Target, arsenate reductase (glutaredoxin) from Bacteroidota: MTTIYHNPRCGKSREGLAIMEQSGQEFQIIKYLDTPLSKEDIQKLLKKLQYKPIELIRQKETIWKEHFKGKELSDEQIIEAMVQYPKLIERPIVVVGNKAVVGRPPEKIKDLL

Starting minibinder: GEEDDDEDEDLVEKLMPLLAALFPTLEARERYLERELRRYRRMGGPAARRAARVTKNMLYEVRFEIRRRQ

All structures here were computed, and every effect on binding is a prediction rather than a measurement.

## Mutant 1: Y60G

Y60, on the binder's third helix, rested against target P8 and R14. The binder bearing Y60G far outperformed the starting design in predicted binding and became the baseline.

Glycine only grazed those two residues, but contacts shifted elsewhere. Binder D10 gained a hydrogen bond to target T62, and binder R68 a salt bridge to target D34. Binder E2 lost its bridge to target R104, while binder E9 left target N7 and R9 and lay near target E61. Removing the bulky ring may have let the binder settle differently, outweighing glycine's usual cost to a helix.

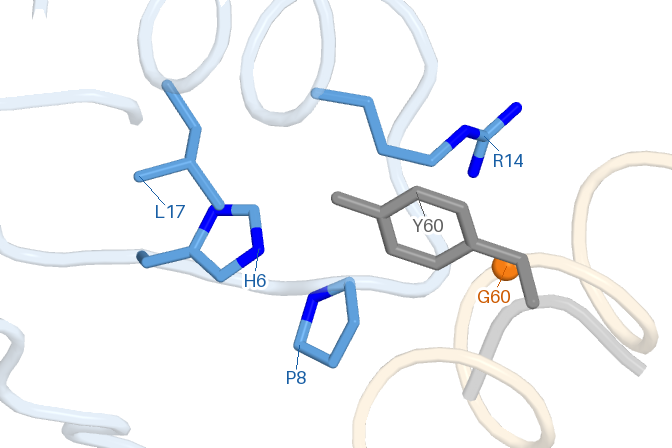
Y60G, with the old side chain in gray, the new residue in orange, and target H6, P8, R14 and L17 in blue. Throughout, dashed lines are the polar contacts of just the one model drawn; a bond that most other predictions lack is treated as absent in the text.

## Mutant 2: D5A + E9M + R67A

On the binder's first helix, D5 brushed target C10, G11, K12 and R104, and E9 formed a salt bridge with target R58. On its third, R67 paired with target E21. With D5A + E9M + R67A introduced, binding was predicted to weaken sharply.

No reliable bound arrangement emerged. Losing two salt bridges was a plausible cause, though the three changes could not be judged separately.

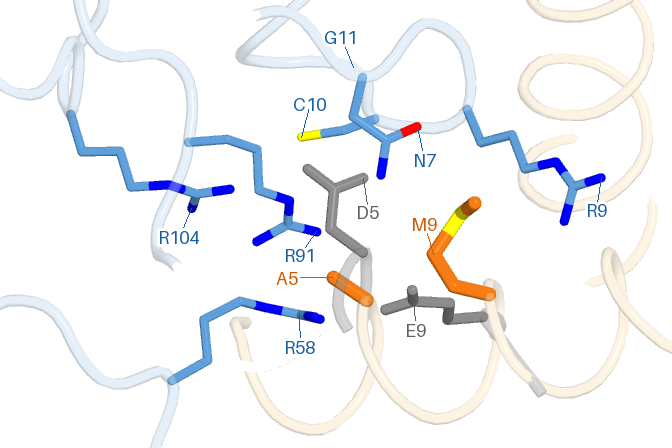
E9M and D5A overlaid on the baseline pose, near target R9, R58, R91 and R104.

## Mutant 3: E9R + E13D + K56Y

Binder E9 paired with target R58, binder E13 lay against target K87 in a salt bridge, and binder K56 skimmed target R14. E9R + E13D + K56Y was expected to weaken the complex greatly.

The mutant could not be placed with confidence. Reversing the charge at position 9 probably turned attraction to target R58 into repulsion, although the other changes may have contributed.

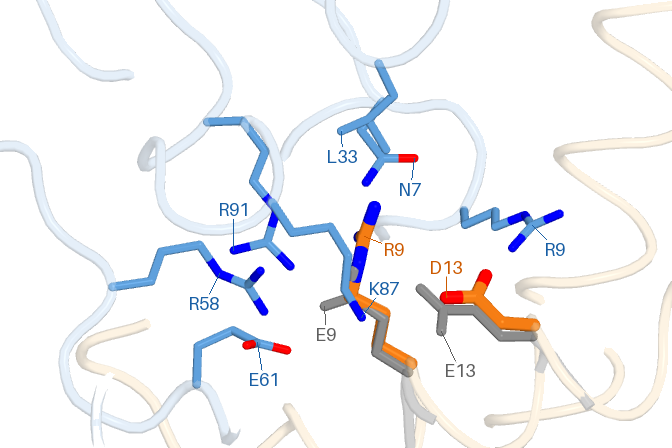
E9R and E13D overlaid on the baseline pose, near target R58, E61, K87 and R91.

## Mutant 4: N57E

N57, on the binder's third helix, nestled against target R9 and hydrogen-bonded to its backbone and to target R14. The binder bearing N57E fell far below the baseline in predicted binding.

Its position on the target was uncertain. Asparagine's amide can both donate and accept hydrogen bonds, whereas the longer, charged glutamate only accepts them, so it probably could not reproduce this fit.

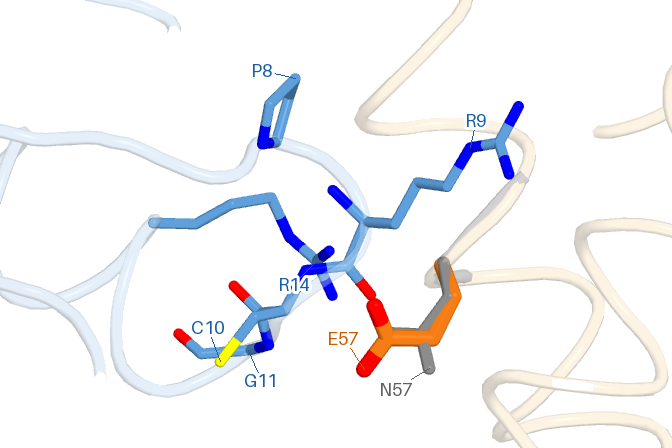
N57E overlaid on the baseline pose, beside target R9 and R14.

## Mutant 5: K56Y + N57T + R67L

Binder K56 scarcely reached target R14, binder N57 held target R9 and R14, and binder R67 bridged to target E21. When K56Y + N57T + R67L was introduced, modelled binding became much weaker.

There was no dependable pose to inspect. Threonine may have been too short for asparagine's hydrogen bonds, and leucine could not form a salt bridge, but neither effect was isolated.

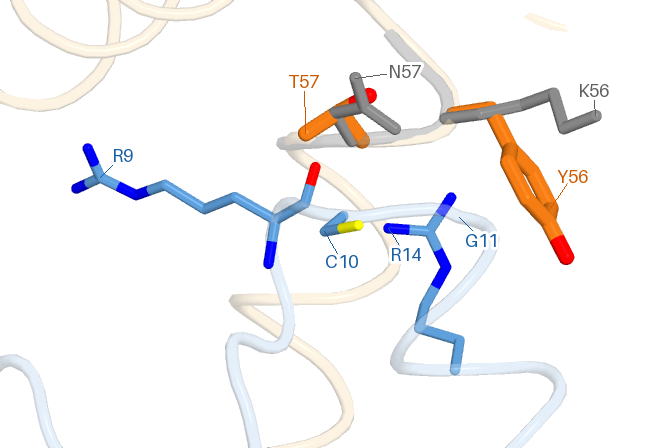
N57T and K56Y overlaid on the baseline pose, near target R9, C10, G11 and R14.

## Mutant 6: D5R

Binder D5 made only glancing contact with target C10, G11, K12 and R104. D5R was expected to weaken the complex.

The new arginine sat near target R91 and R104, suggesting repulsion between positive charges. Binder E9 gained a bridge to target R91, but binder E13 lost its packing against target K87, and binder E61 its bridge to target K31. Even a lightly engaged position can feel the charge around it.

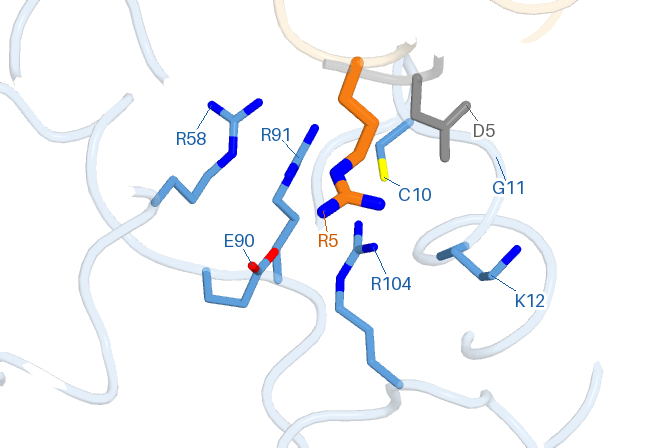
D5R among target C10, G11, K12, R91 and R104.

## Mutant 7: E13R + M16A + R67H

Binder E13 and R67 formed salt bridges with target K87 and E21, respectively, while binder M16 grazed target R9. The binder bearing E13R + M16A + R67H was predicted to underperform the baseline by a wide margin.

R13 still leaned on target K87, now positive against positive. H67 made no lasting contact, A16 remained marginal, and binder R68 lost its bridge to target D34. The broken charge pairs likely outweighed a new hydrogen bond from binder E9 to target N7.

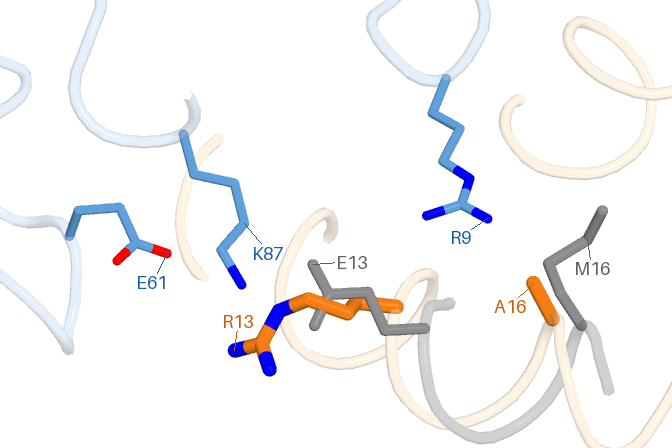
E13R and M16A with target R9, E61 and K87.

## Mutant 8: D5I

Binder D5 lay at the fringe of target C10, G11, K12 and R104. Once D5I was introduced, computed binding weakened severely.

No convincing pose was found. A branched hydrocarbon may suit these polar surroundings poorly. Since even arginine had been less damaging, charge alone could not account for this position's preferences.

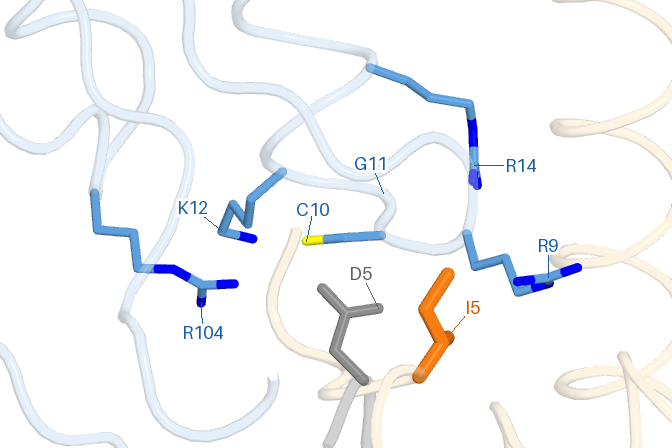
D5I overlaid on the baseline pose, near target C10, G11, K12 and R104.

## Mutant 9: D5E + E9Q + D10E

Binder D5 was loosely engaged, and binder E9 bridged to target R58. Binder D10 hydrogen-bonded to target T62 and paired with target K87, close to the acidic target E61. D5E + E9Q + D10E was expected to loosen the complex.

The longer E5 formed salt bridges with target R91 and R104. However, Q9 traded its bridge for a hydrogen bond to target E61, E10 kept only target T62, and binder D6 lost its bridge to target R91. Those losses may have masked a gain at position 5.

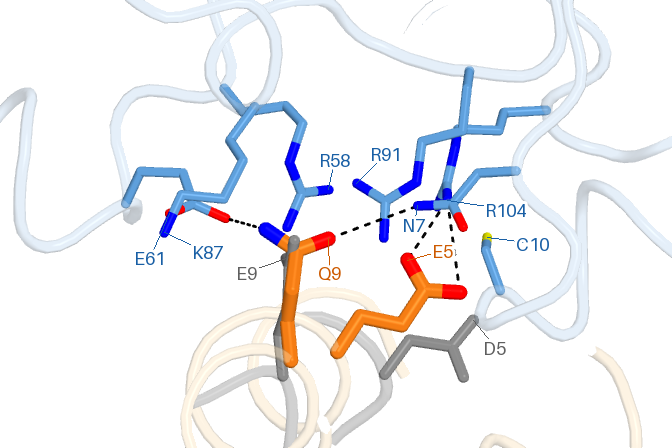
D5E and E9Q with target R58, E61, R91 and R104.

## Mutant 10: D5E + D10K + E13D

Binder D5 touched the target only lightly, D10 engaged target T62 and K87, and E13 also paired with that lysine. The binder bearing D5E + D10K + E13D outperformed the baseline in predicted binding, and all three changes joined Y60G in the new baseline.

E5 again bridged target R91 and R104, this time with binder E9 retained and bridging target R58 and R91. K10 lay against target T62 and hydrogen-bonded to it, while D13 paired with target R9 and K87. Binder D6 gave up its bridges to target R58 and R91 but bonded to the backbone of target T62. Better placement of acids along this basic surface probably helped, though the credit belonged to the set.

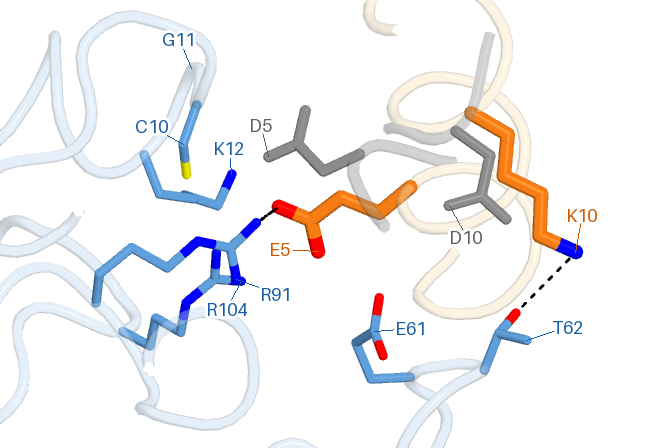
D5E and D10K with target E61, T62, R91 and R104.

## Mutant 11: E9D + V12R + R68P

Binder E9 bridged target R58 and R91, binder V12 rested on target R9, and binder R68 paired with target D34 near target K31. With E9D + V12R + R68P introduced, predicted binding dropped steeply.

The model offered no trustworthy pose, and each change was suspect. Aspartate shortened the acid's reach, arginine put positive charge beside target R9, and proline tends to disrupt helices.

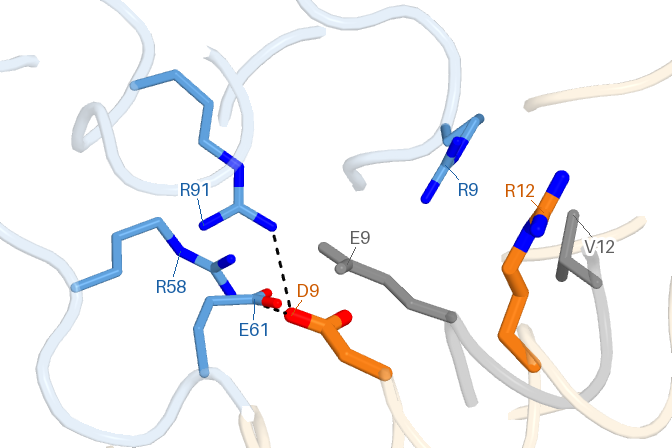
E9D and V12R with target R9, R58, E61 and R91.

## Mutant 12: K10S + D13E + M16D

Binder K10 held target T62, binder D13 bridged target R9 and K87, and binder M16 hardly met target R9. K10S + D13E + M16D was expected to weaken the complex.

S10 nearly lost touch with target T62, and E13 engaged only target K87, while D16 took over the bridge to target R9. With that bridge replaced, the lost grip on T62 was a reasonable but unproven explanation.

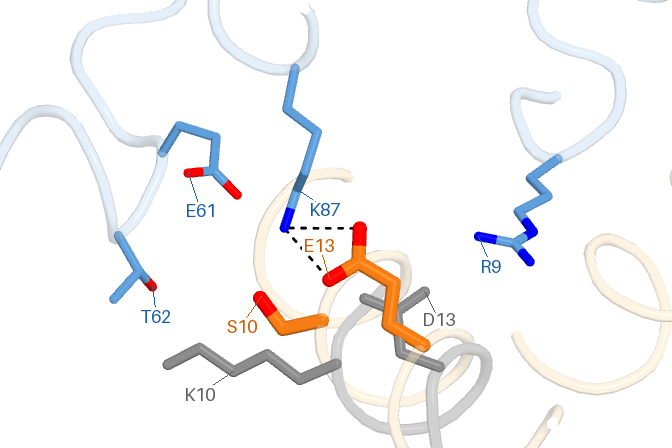
D13E and K10S with target R9, E61, T62 and K87.

## Mutant 13: N57W

Binder N57 still hydrogen-bonded to target R14 and the backbone of target R9. The binder bearing N57W trailed the baseline badly in predicted binding.

It could not be positioned reliably. Tryptophan was probably too large and lacked the amide's bonding geometry. Together with N57E, this suggested a site that needs a precise polar fit.

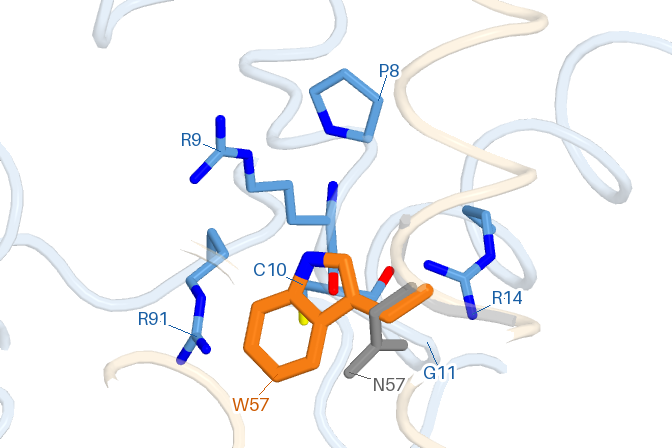
N57W overlaid on the baseline pose, near target P8, R9 and R14.

## Mutant 14: E2D

E2, near the binder's N-terminus, leaned on target K60. When E2D was introduced, binding was predicted to stay about the same, and the baseline kept E2.

Aspartate made the same contact, so the acid's exact length seemed to matter little here.

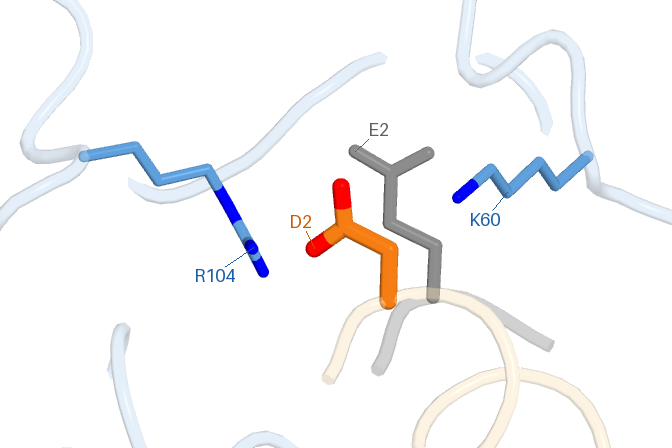
E2D with target K60 and R104.

## Mutant 15: E61L

The binder's own E61, on its third helix, lay against target R9 and formed salt bridges with target R9 and K31. E61L was expected to weaken the complex greatly.

No bound pose could be trusted. Leucine offers packing surface but no charge, so the likely cost was leaving two basic target residues without this shared partner.

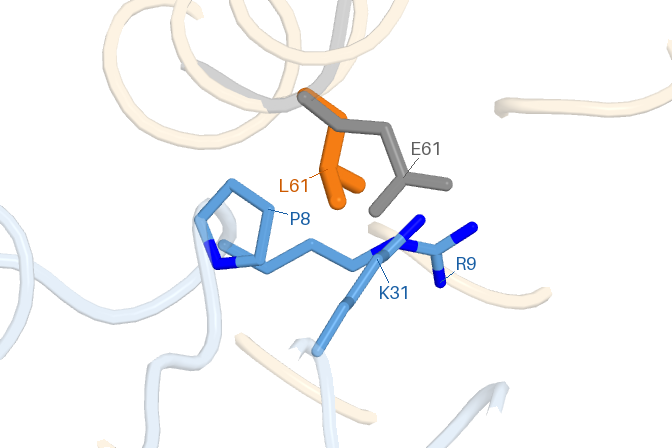
Binder E61L overlaid on the baseline pose, beside target P8, R9 and K31.

## Mutant 16: E9K

Binder E9 paired with target R58 and R91, despite the nearby negative charge of target E61. The binder bearing E9K was predicted to fare far worse than the baseline.

Its placement was unresolved, but lysine presumably faced repulsion from both arginines. Every earlier replacement of E9 had come with other changes; this one isolated the position's importance.

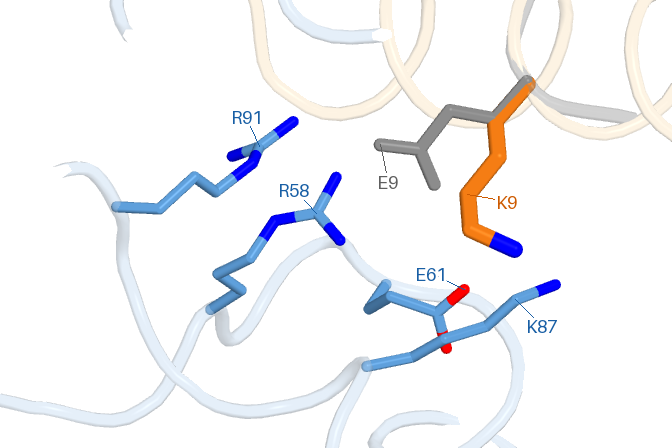
E9K overlaid on the baseline pose, among target R58, E61, K87 and R91.

## Mutant 17: K56I

Binder K56 made only faint contact with target R14. With K56I introduced, computed binding remained about level, and the change was not kept.

Isoleucine was equally peripheral. Binder D6 lost its bond to the backbone of target T62, and binder R68 lost both its bridge to target D34 and its unfavorable closeness to target K31. The contacts did not clearly explain why these shifts cost so little.

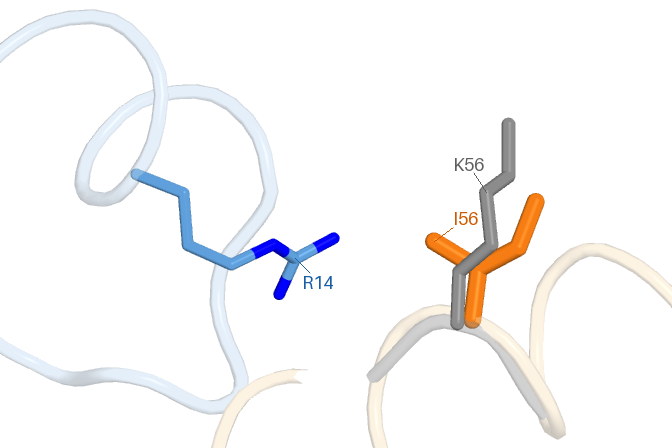
K56I beside target R14.

## The resulting design

The best design overall carried D5E + D10K + E13D + Y60G and was predicted to bind far better than the start.

Its sequence: GEEDEDEDEKLVDKLMPLLAALFPTLEARERYLERELRRYRRMGGPAARRAARVTKNMLGEVRFEIRRRQ

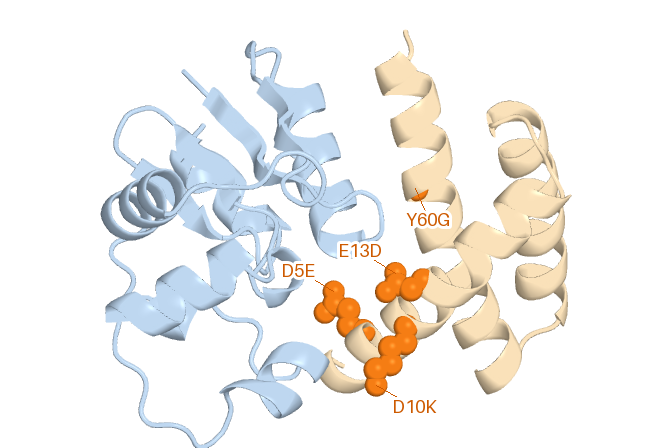
The whole final complex, with the target in pale blue, the binder in pale orange, and side chains that differ from the start as orange spheres.

The predictions favored a first helix that presents acids to the target's basic residues: glutamate at 5 for target R91 and R104, glutamate at 9 for target R58 and R91, and an acid at 13 for target K87, with aspartate also engaging target R9. Binder K10 lay against target T62, although E5, K10 and D13 were supported only as a group.

On the binder's third helix, they favored asparagine at 57 for hydrogen bonds to target R9 and R14, glycine over tyrosine at 60, and glutamate at 61 for target R9 and K31. Binder F64 covered target H6, P8, I29 and K31, binder V12 met target R9, and binder R67 paired with target E21, but none was tested alone. Binder positions 2 and 56 each tolerated a single change.

By these predictions, a binder should avoid positive charge at 5, 9 and probably 13, hydrophobic replacements for the acids at 5 and 61, and any side chain at 57 that cannot match asparagine's compact hydrogen bonding.